User: What is the target, and where does the binder sit?

Expert: The target is a Thermodesulfobacteriota protein containing a dinitrogenase iron-molybdenum cofactor biosynthesis domain. An 89-residue minibinder lays two helices and a loop across a site of strands, loops and helices. Every structure and binding effect here is computed, and none is measured.

User: These are the starting sequences.

Target: MNIAIAVDGDSMESTVAEQFELCRNLLIVNAETMGVTTIPNAEKSLDLAGQKLAESVLQYDCEAVITCLIRPTAFELIAGACVTRFLGKGLDATTAMELMHSNRLELIRDANGGQSCGGAHHHH

Binder: MSLRRLFGEFSWLFEVLRELRRLQKKFPDLFASDYEDIMAEVQEIVRTSSREEAIRKIAAILLDLARKKGLPEDEVDDVVYELLREARR

A model of the two together, with the target as the first chain:
């Protein structure tokens, strides 16, 4: 069983990314061995990054994804394959995975990572 | 974190997630646009029910979904029951 975690670093001690498409790495965690595969996010376009990261989620047959905001492109690919998204806001990857395992994380039920009204983004 | 701690007395949610994905693979039309609502119900059932109650409630939800989608109810029922029986272990 594999779990994908979008992070702002390169390890399980890293913080879960606030935006799936802007993560530094996607961690593919084997929940049986705790082995970690690190997939760098190399794309600059948000929709292409989201597509490539979501394809990795599917390629590794992940049962779930841990992230925060996620744009419609990636959301639709992941949700269309019935891969559940869990909200990991403010958590390091290890803590987020423990809370998911104990059924304490909220579900991400909607695409929310590109929904700024008026088109202006305040990413300062 | 050891596998035993991570999957202690339950990784019941993980086993449910696994079984739901197995169902989706066997019946690609079963969940379609309903997955988010189904998973929200499942998560709450797992939080608030005994394992035996949760299995019955989840099976009922999945059968109702199969009826809504016009899937062959007998075939879906057999698969749902078998998969949820495995999750009881």
């Amino acid at each position: 069983m594999n779990i994908a975690i979008a992070v702002d670093g390169d390890s399980m001690e890293s913080t879960v990314a606030e935006q799936f498409e802007l993560c530094r790495n996607l961690l593919i965690v084997n929940a049986e061995t705790m082995g970690v595969t690190t997939i760098p996010n190399a794309e600059k376009s948000l929709d292409l990054a989201g597509q490539k990261l979501a394809e990795s989620v599917l390629q590794y047959d992940c049962e779930a994804v841990i992230t925060c905001l996620i744009r419609p492109t990636a959301f639709e690919l992941i949700a269309g394959a019935c891969v559940t998204r869990f909200l990991g806001k403010g958590l390091d990857a290890t803590t987020a995975m423990e809370l998911m395992h104990s059924n304490r994380l909220e579900l991400i039920r909607d695409a929310n990572g590109g929904q700024s009204c008026g088109g202006a983004h305040h990413h300062h | 974190m050891s596998l035993r701690r991570l999957f202690g007395e339950f990784s019941w949610l993980f086993e449910v997630l696994r079984e739901l994905r197995r169902l989706q693979k066997k019946f690609p039309d079963l969940f379609a646009s309903d997955y988010e609502d189904i998973m929200a119900e499942v998560q709450e059932i797992v939080r608030t029910s005994s394992r035996e109650e949760a299995i019955r409630k989840i099976a009922a939800i999945l059968l109702d979904l199969a009826r809504k989608k016009g899937l062959p109810e007998d075939e879906v029922d057999d698969v749902v029951y078998e998969l949820l029986r495995e999750a009881r272990r």

Call the best design so far the template. What do binder mutations F7Y, S11G and R47W do?

Expert: They bring a large predicted loss. In the template, F7 and S11 rest against target H101, and R47 hydrogen-bonds to the backbone of target N103. The mutant cannot be placed reliably, so contacts offer no explanation.

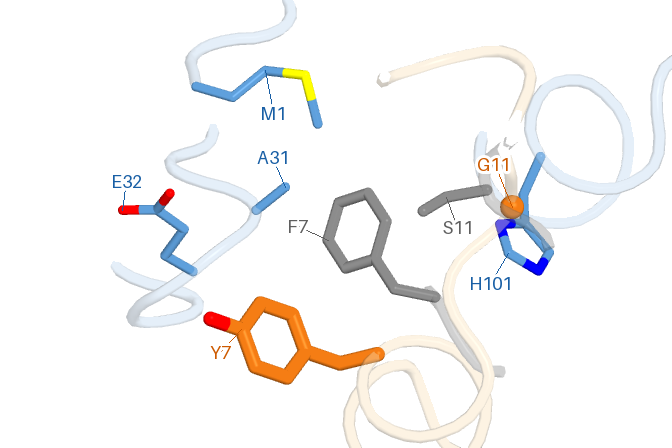
F7Y and S11G near target M1, A31, E32 and H101, with old side chains gray, new ones orange and target residues blue. Each close-up shows one of several predicted models, with close polar atoms joined by dashes; the description keeps to bonds found in a majority of the models.

User: What about F10L, F14Q and L17H?

Expert: This mutant is computed to be strongly unfavorable. L10 reaches target M1, but Q14 gives up the phenylalanine's packing on target M1, M100 and H101. H17 trades target F86 for a hydrogen bond to T84, and the binder shifts. Polar groups may cover this largely nonpolar surface poorly.

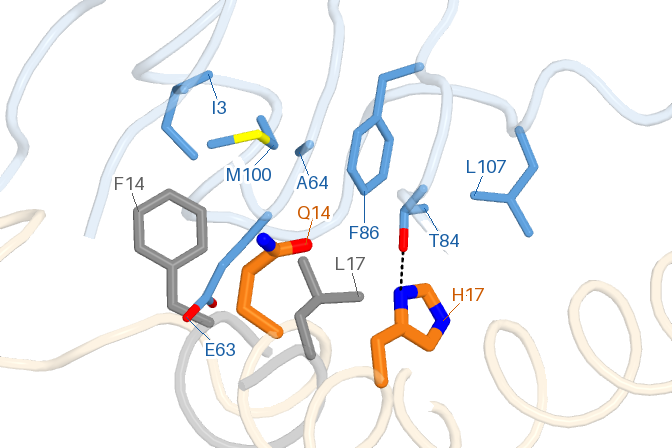
F14Q and L17H near target I3, E63, T84, F86 and M100.

User: And F14M with E36D?

Expert: The pair is predicted to be helpful and becomes the template. M14 packs on the same target residues as F14, and the shorter D36 keeps the salt bridge to target R85. Flexible methionine may fit more easily, but the contacts do not explain the gain or show which mutation supplies it.

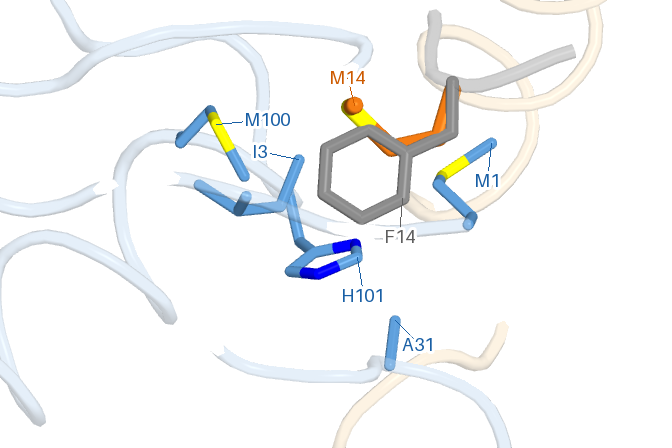
F14M near target M1, M100 and H101.

User: How do F7D, S11Q and L13V fare?

Expert: The predicted loss is large. D7 leaves target M34 and H101, Q11 finds no lasting partner, and the shorter V13 loses leucine's packing on target F86 and N103. Binder L17 also comes off target F86, so lost nonpolar coverage is a likely cause.

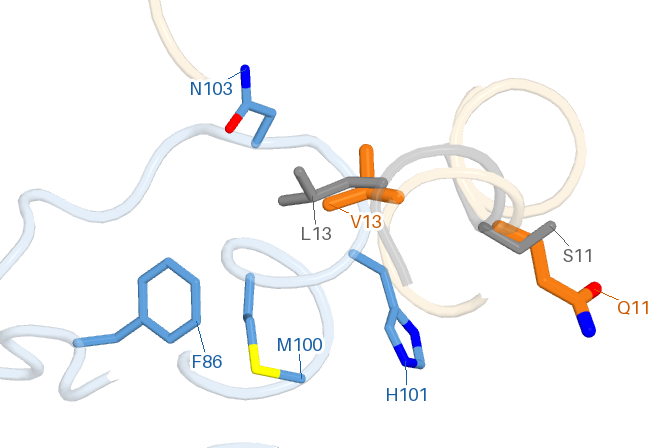
L13V and S11Q near target F86, H101 and N103.

User: What happens with R4F, F31R and Y35N?

Expert: They are computed to be unfavorable. Position 4 stays off the target, and R31 loses a light touch on target C82. Y35 packs on that cysteine and hydrogen-bonds to target T84, whereas N35 only grazes them, probably because it is too short.

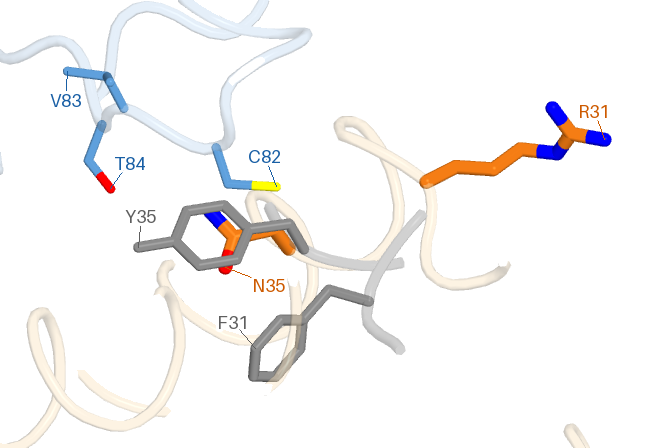
Y35N and F31R near target C82, V83 and T84.

User: And L17T with K69H?

Expert: That is a predicted loss. Position 69 has no lasting target contact either way, which casts suspicion on position 17. The small, polar threonine only brushes target E63 and T84, abandoning leucine's packing on target F86.

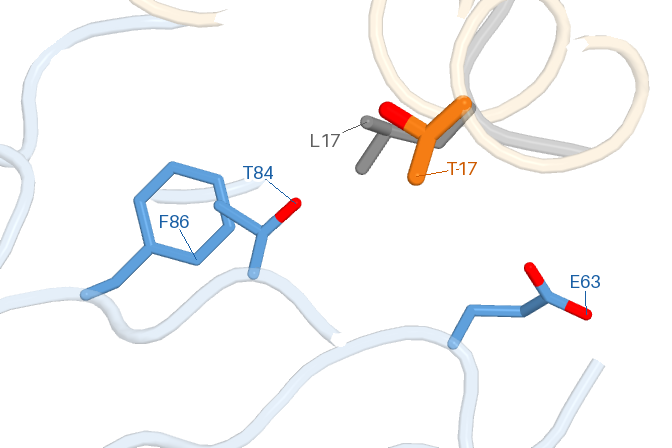
L17T near target E63, T84 and F86.

User: What about F10W and R47W?

Expert: Together they are predicted to be harmful. W10 gains packing on target M1 and A31, and W47 keeps the backbone hydrogen bond to target N103 while adding packing there. Binder F7 leaves target H101, but the contacts do not clearly account for the result.

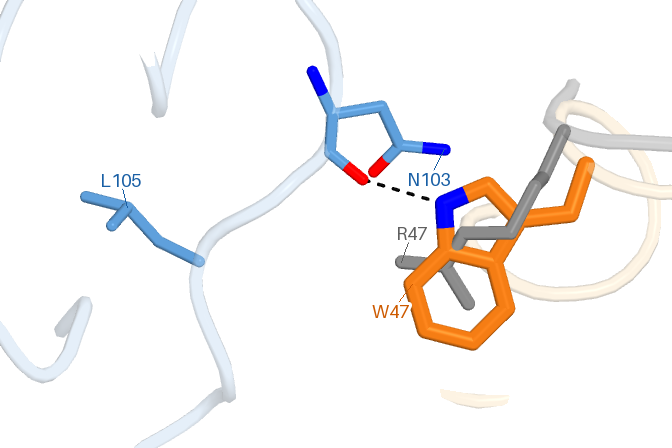
R47W near target N103 and L105.

User: How about F7Y, L17A and D36N?

Expert: These give a large predicted loss. Y7 keeps target H101 but loses M34, and A17 no longer reaches target F86. Neutral N36 reduces the salt bridge with target R85 to a hydrogen bond. Lost packing and lost charge pairing may both contribute.

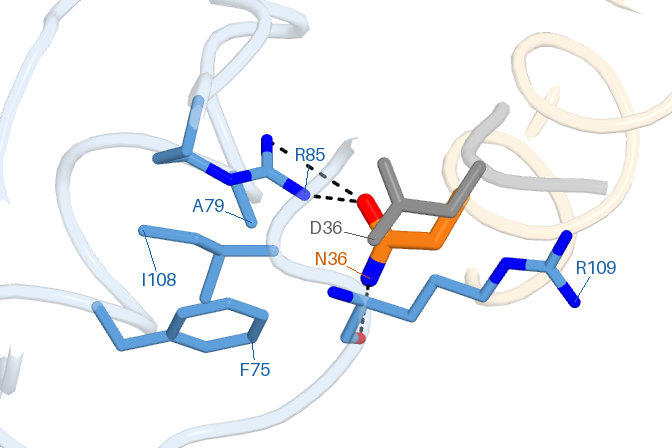
D36N near target F75, R85 and R109.

User: What do F7W and R18E do?

Expert: They are predicted to be harmless, without improving on the template, which stays. W7 adds target A31 and M97 to the phenylalanine's contacts. E18 loses the salt bridge to target E32 and puts a negative charge near target E63. The extra packing may offset that repulsion.

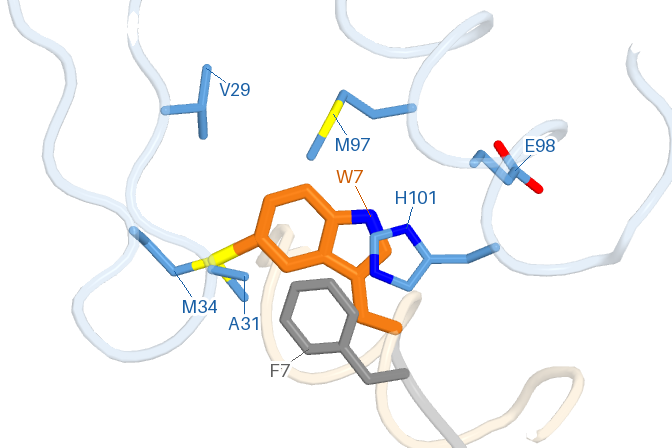
F7W near target A31, M34, M97 and H101.

User: And R4F, F10L and A32G?

Expert: This is a predicted gain, and the mutant becomes the template. Where F10 only skims target H101 and S102, L10 packs on target M1, A31 and E32. F4 remains off the target, and G32 grazes target C82. Binder G8 gains a backbone-to-backbone hydrogen bond with target E32, and binder S11 hydrogen-bonds to target H101 as F7 leaves it. The loop seems better seated, though no single mutation can be credited, and R4F and F10L each appear in an earlier losing mutant.

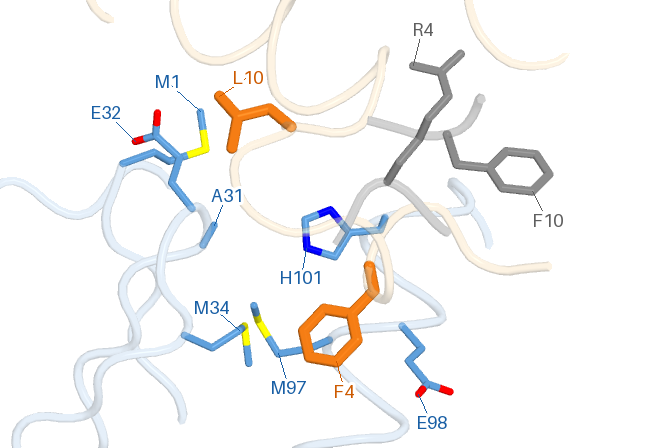
F10L and R4F near target M1, A31, E32 and H101, with the old binder overlaid on the new pose.

User: What about S11E, R18F and D36A?

Expert: They are computed to be highly unfavorable. E11 touches target H101 without serine's hydrogen bonds. F18 swaps the salt bridge with target E32 for packing on M1, and A36 cannot pair with target R85. Binder G8 and L10 also release target E32, suggesting that the loop loosens as the charge pairs go.

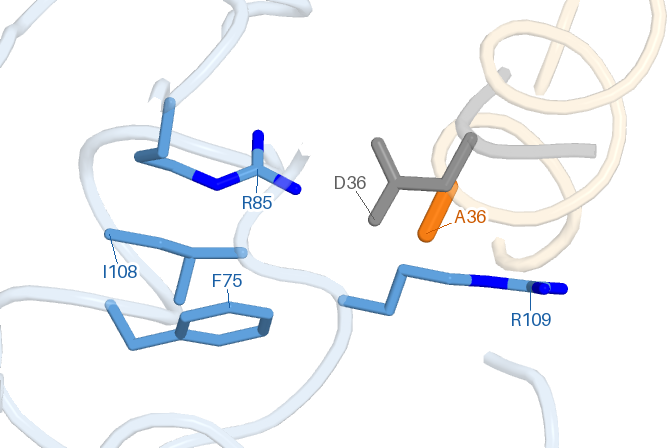
D36A near target F75, R85 and R109.

User: How do L13F, M14E and Q24S compare?

Expert: They are computed to be about neutral, so the template stands. F13 adds target F86 to its contact with N103, and S24 still touches target C82. E14 keeps methionine's packing on target M1 and M100 and hydrogen-bonds to H101, although binder S11 loses a bond there. Position 14 thus seems to tolerate a polar tip if the packing survives, which it does not in the Q14 mutant.

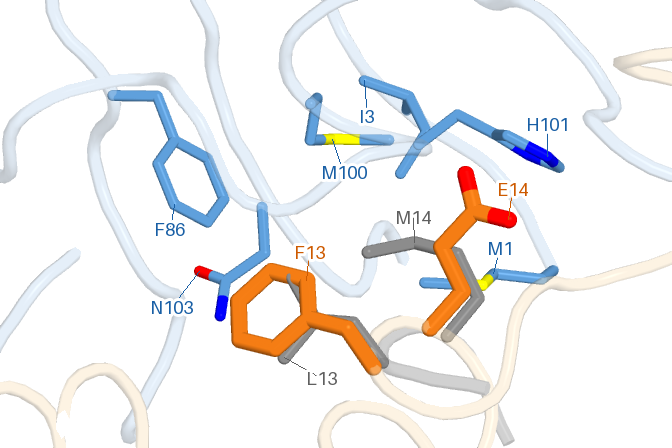
M14E and L13F near target M1, F86, M100, H101 and N103.

User: And M14W with V46Y?

Expert: The result is a predicted loss. W14 touches more of the target than methionine, adding I3, A31, M97 and H101, and Y46 packs on target N103, which valine hardly reaches. However, binder G8 and L10 lose target E32, and L10 loses target A31. The bulky tryptophan may crowd out the loop.

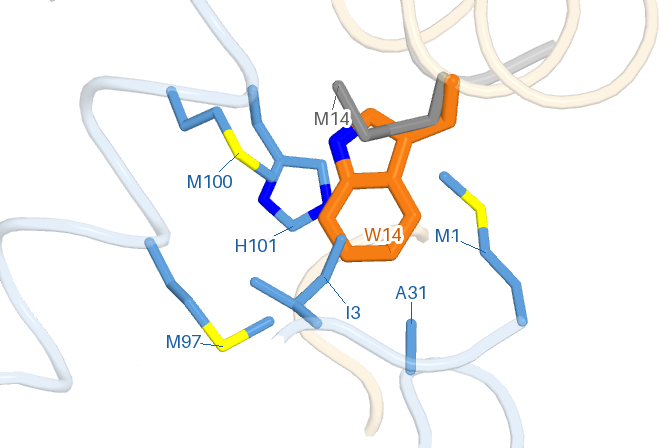
M14W near target M1, I3, A31, M97, M100 and H101.

User: What happens with F31R and R51Q?

Expert: They are predicted to be harmful. Position 31 only grazes target C82 before and after, and position 51 stays off the target. Yet binder Y35 loses its hydrogen bond to target T84, and binder M39 leaves target L107, as in the earlier F31R mutant. F31 may help position the second helix.

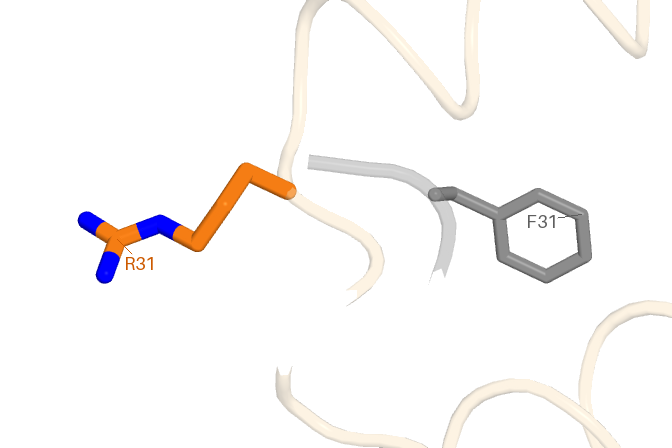
F31R, with the old binder overlaid on the new pose and no target residue close enough to draw.

User: What about F4Y, R21K and V46S?

Expert: This combination is computed to be unfavorable. Positions 4 and 46 make little or no contact either way. K21 keeps the salt bridge to target D61, but its backbone hydrogen bonds move from target A81 and C82 to D61 and C62. Arginine's broad guanidinium group may bridge these segments better. Binder G8 also loses its bond to target E32.

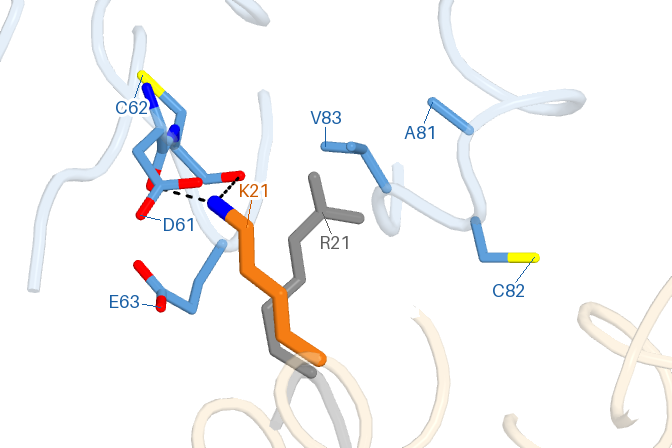
R21K near target D61, C62, E63, A81 and C82.

User: And S2N, S11A and D37E?

Expert: They amount to a predicted loss. N2 gains contact with target E32, but A11 lacks the hydroxyl for bonding to target H101, and the longer E37 loses the salt bridge to target R109. Binder G8 also releases target E32, and binder L10 leaves target M1 and A31. Serine may help anchor this loop.

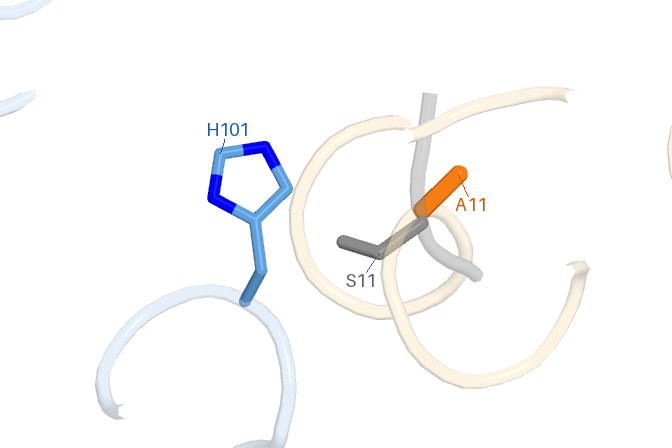
S11A beside target H101.

User: How do L13F and A60Q fare?

Expert: They are predicted to be harmless but no better, leaving the template unchanged. Position 60 is off the interface. F13 again adds packing on target F86 while binder S11 loses a hydrogen bond to target H101, possibly an even trade.

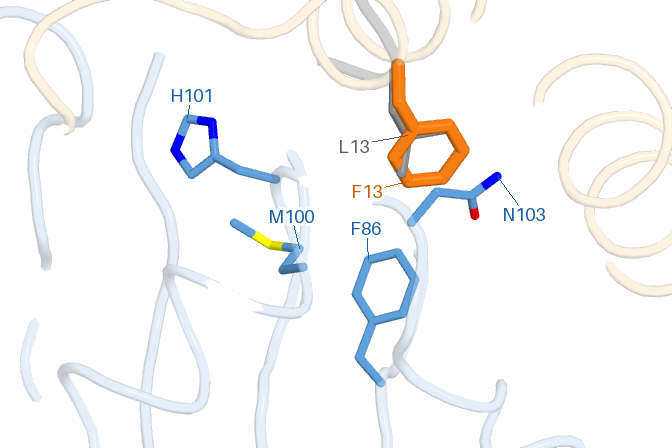
L13F near target F86, M100, H101 and N103.

User: Which design comes out best, and what does this target want?

Expert: The best carries R4F, F10L, F14M, A32G and E36D. It shows a large predicted gain over the start, with a confidently modelled interface.

Final binder: MSLFRLFGELSWLMEVLRELRRLQKKFPDLFGSDYDDIMAEVQEIVRTSSREEAIRKIAAILLDLARKKGLPEDEVDDVVYELLREARR

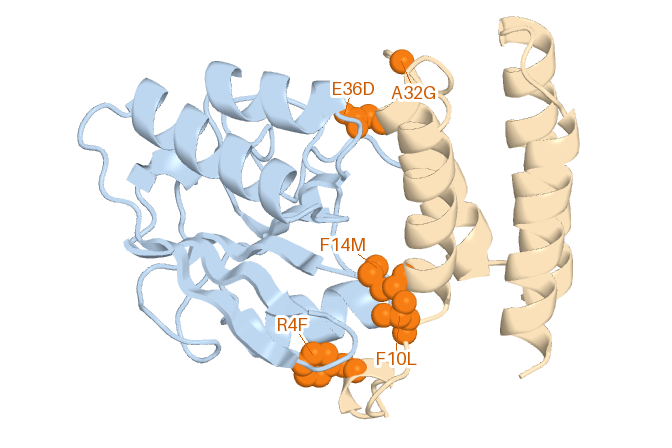
The final complex, with the target pale blue, the binder pale orange and side chains that differ from the start as orange spheres.

The predictions favor medium-sized nonpolar side chains at the center: binder L10 on target M1 and A31, M14 on target M1 and M100, and L17 on target F86. Binder position 13, beside target N103, accepts leucine or phenylalanine. The loop does best with binder S11 hydrogen-bonded to target H101 and the G8 backbone bonded to target E32.

Around these, the predictions favor complementary charges: binder R21 and K25 by target D61, R18 by target E32, and aspartates 36 and 37 by target R85 and R109. The best design also keeps binder Y35 on target C82 and T84, M39 on target L107, and Q43 bonded to target N103 and L105.

Because the mutations come in groups, individual blame is uncertain. Still, the predictions argue against replacing binder S11, small or polar residues at 17, tryptophan at 10 or 14, lysine at 21, arginine at 31 and a neutral residue at 36. Extra bulk adds contacts here without reliably improving predicted binding.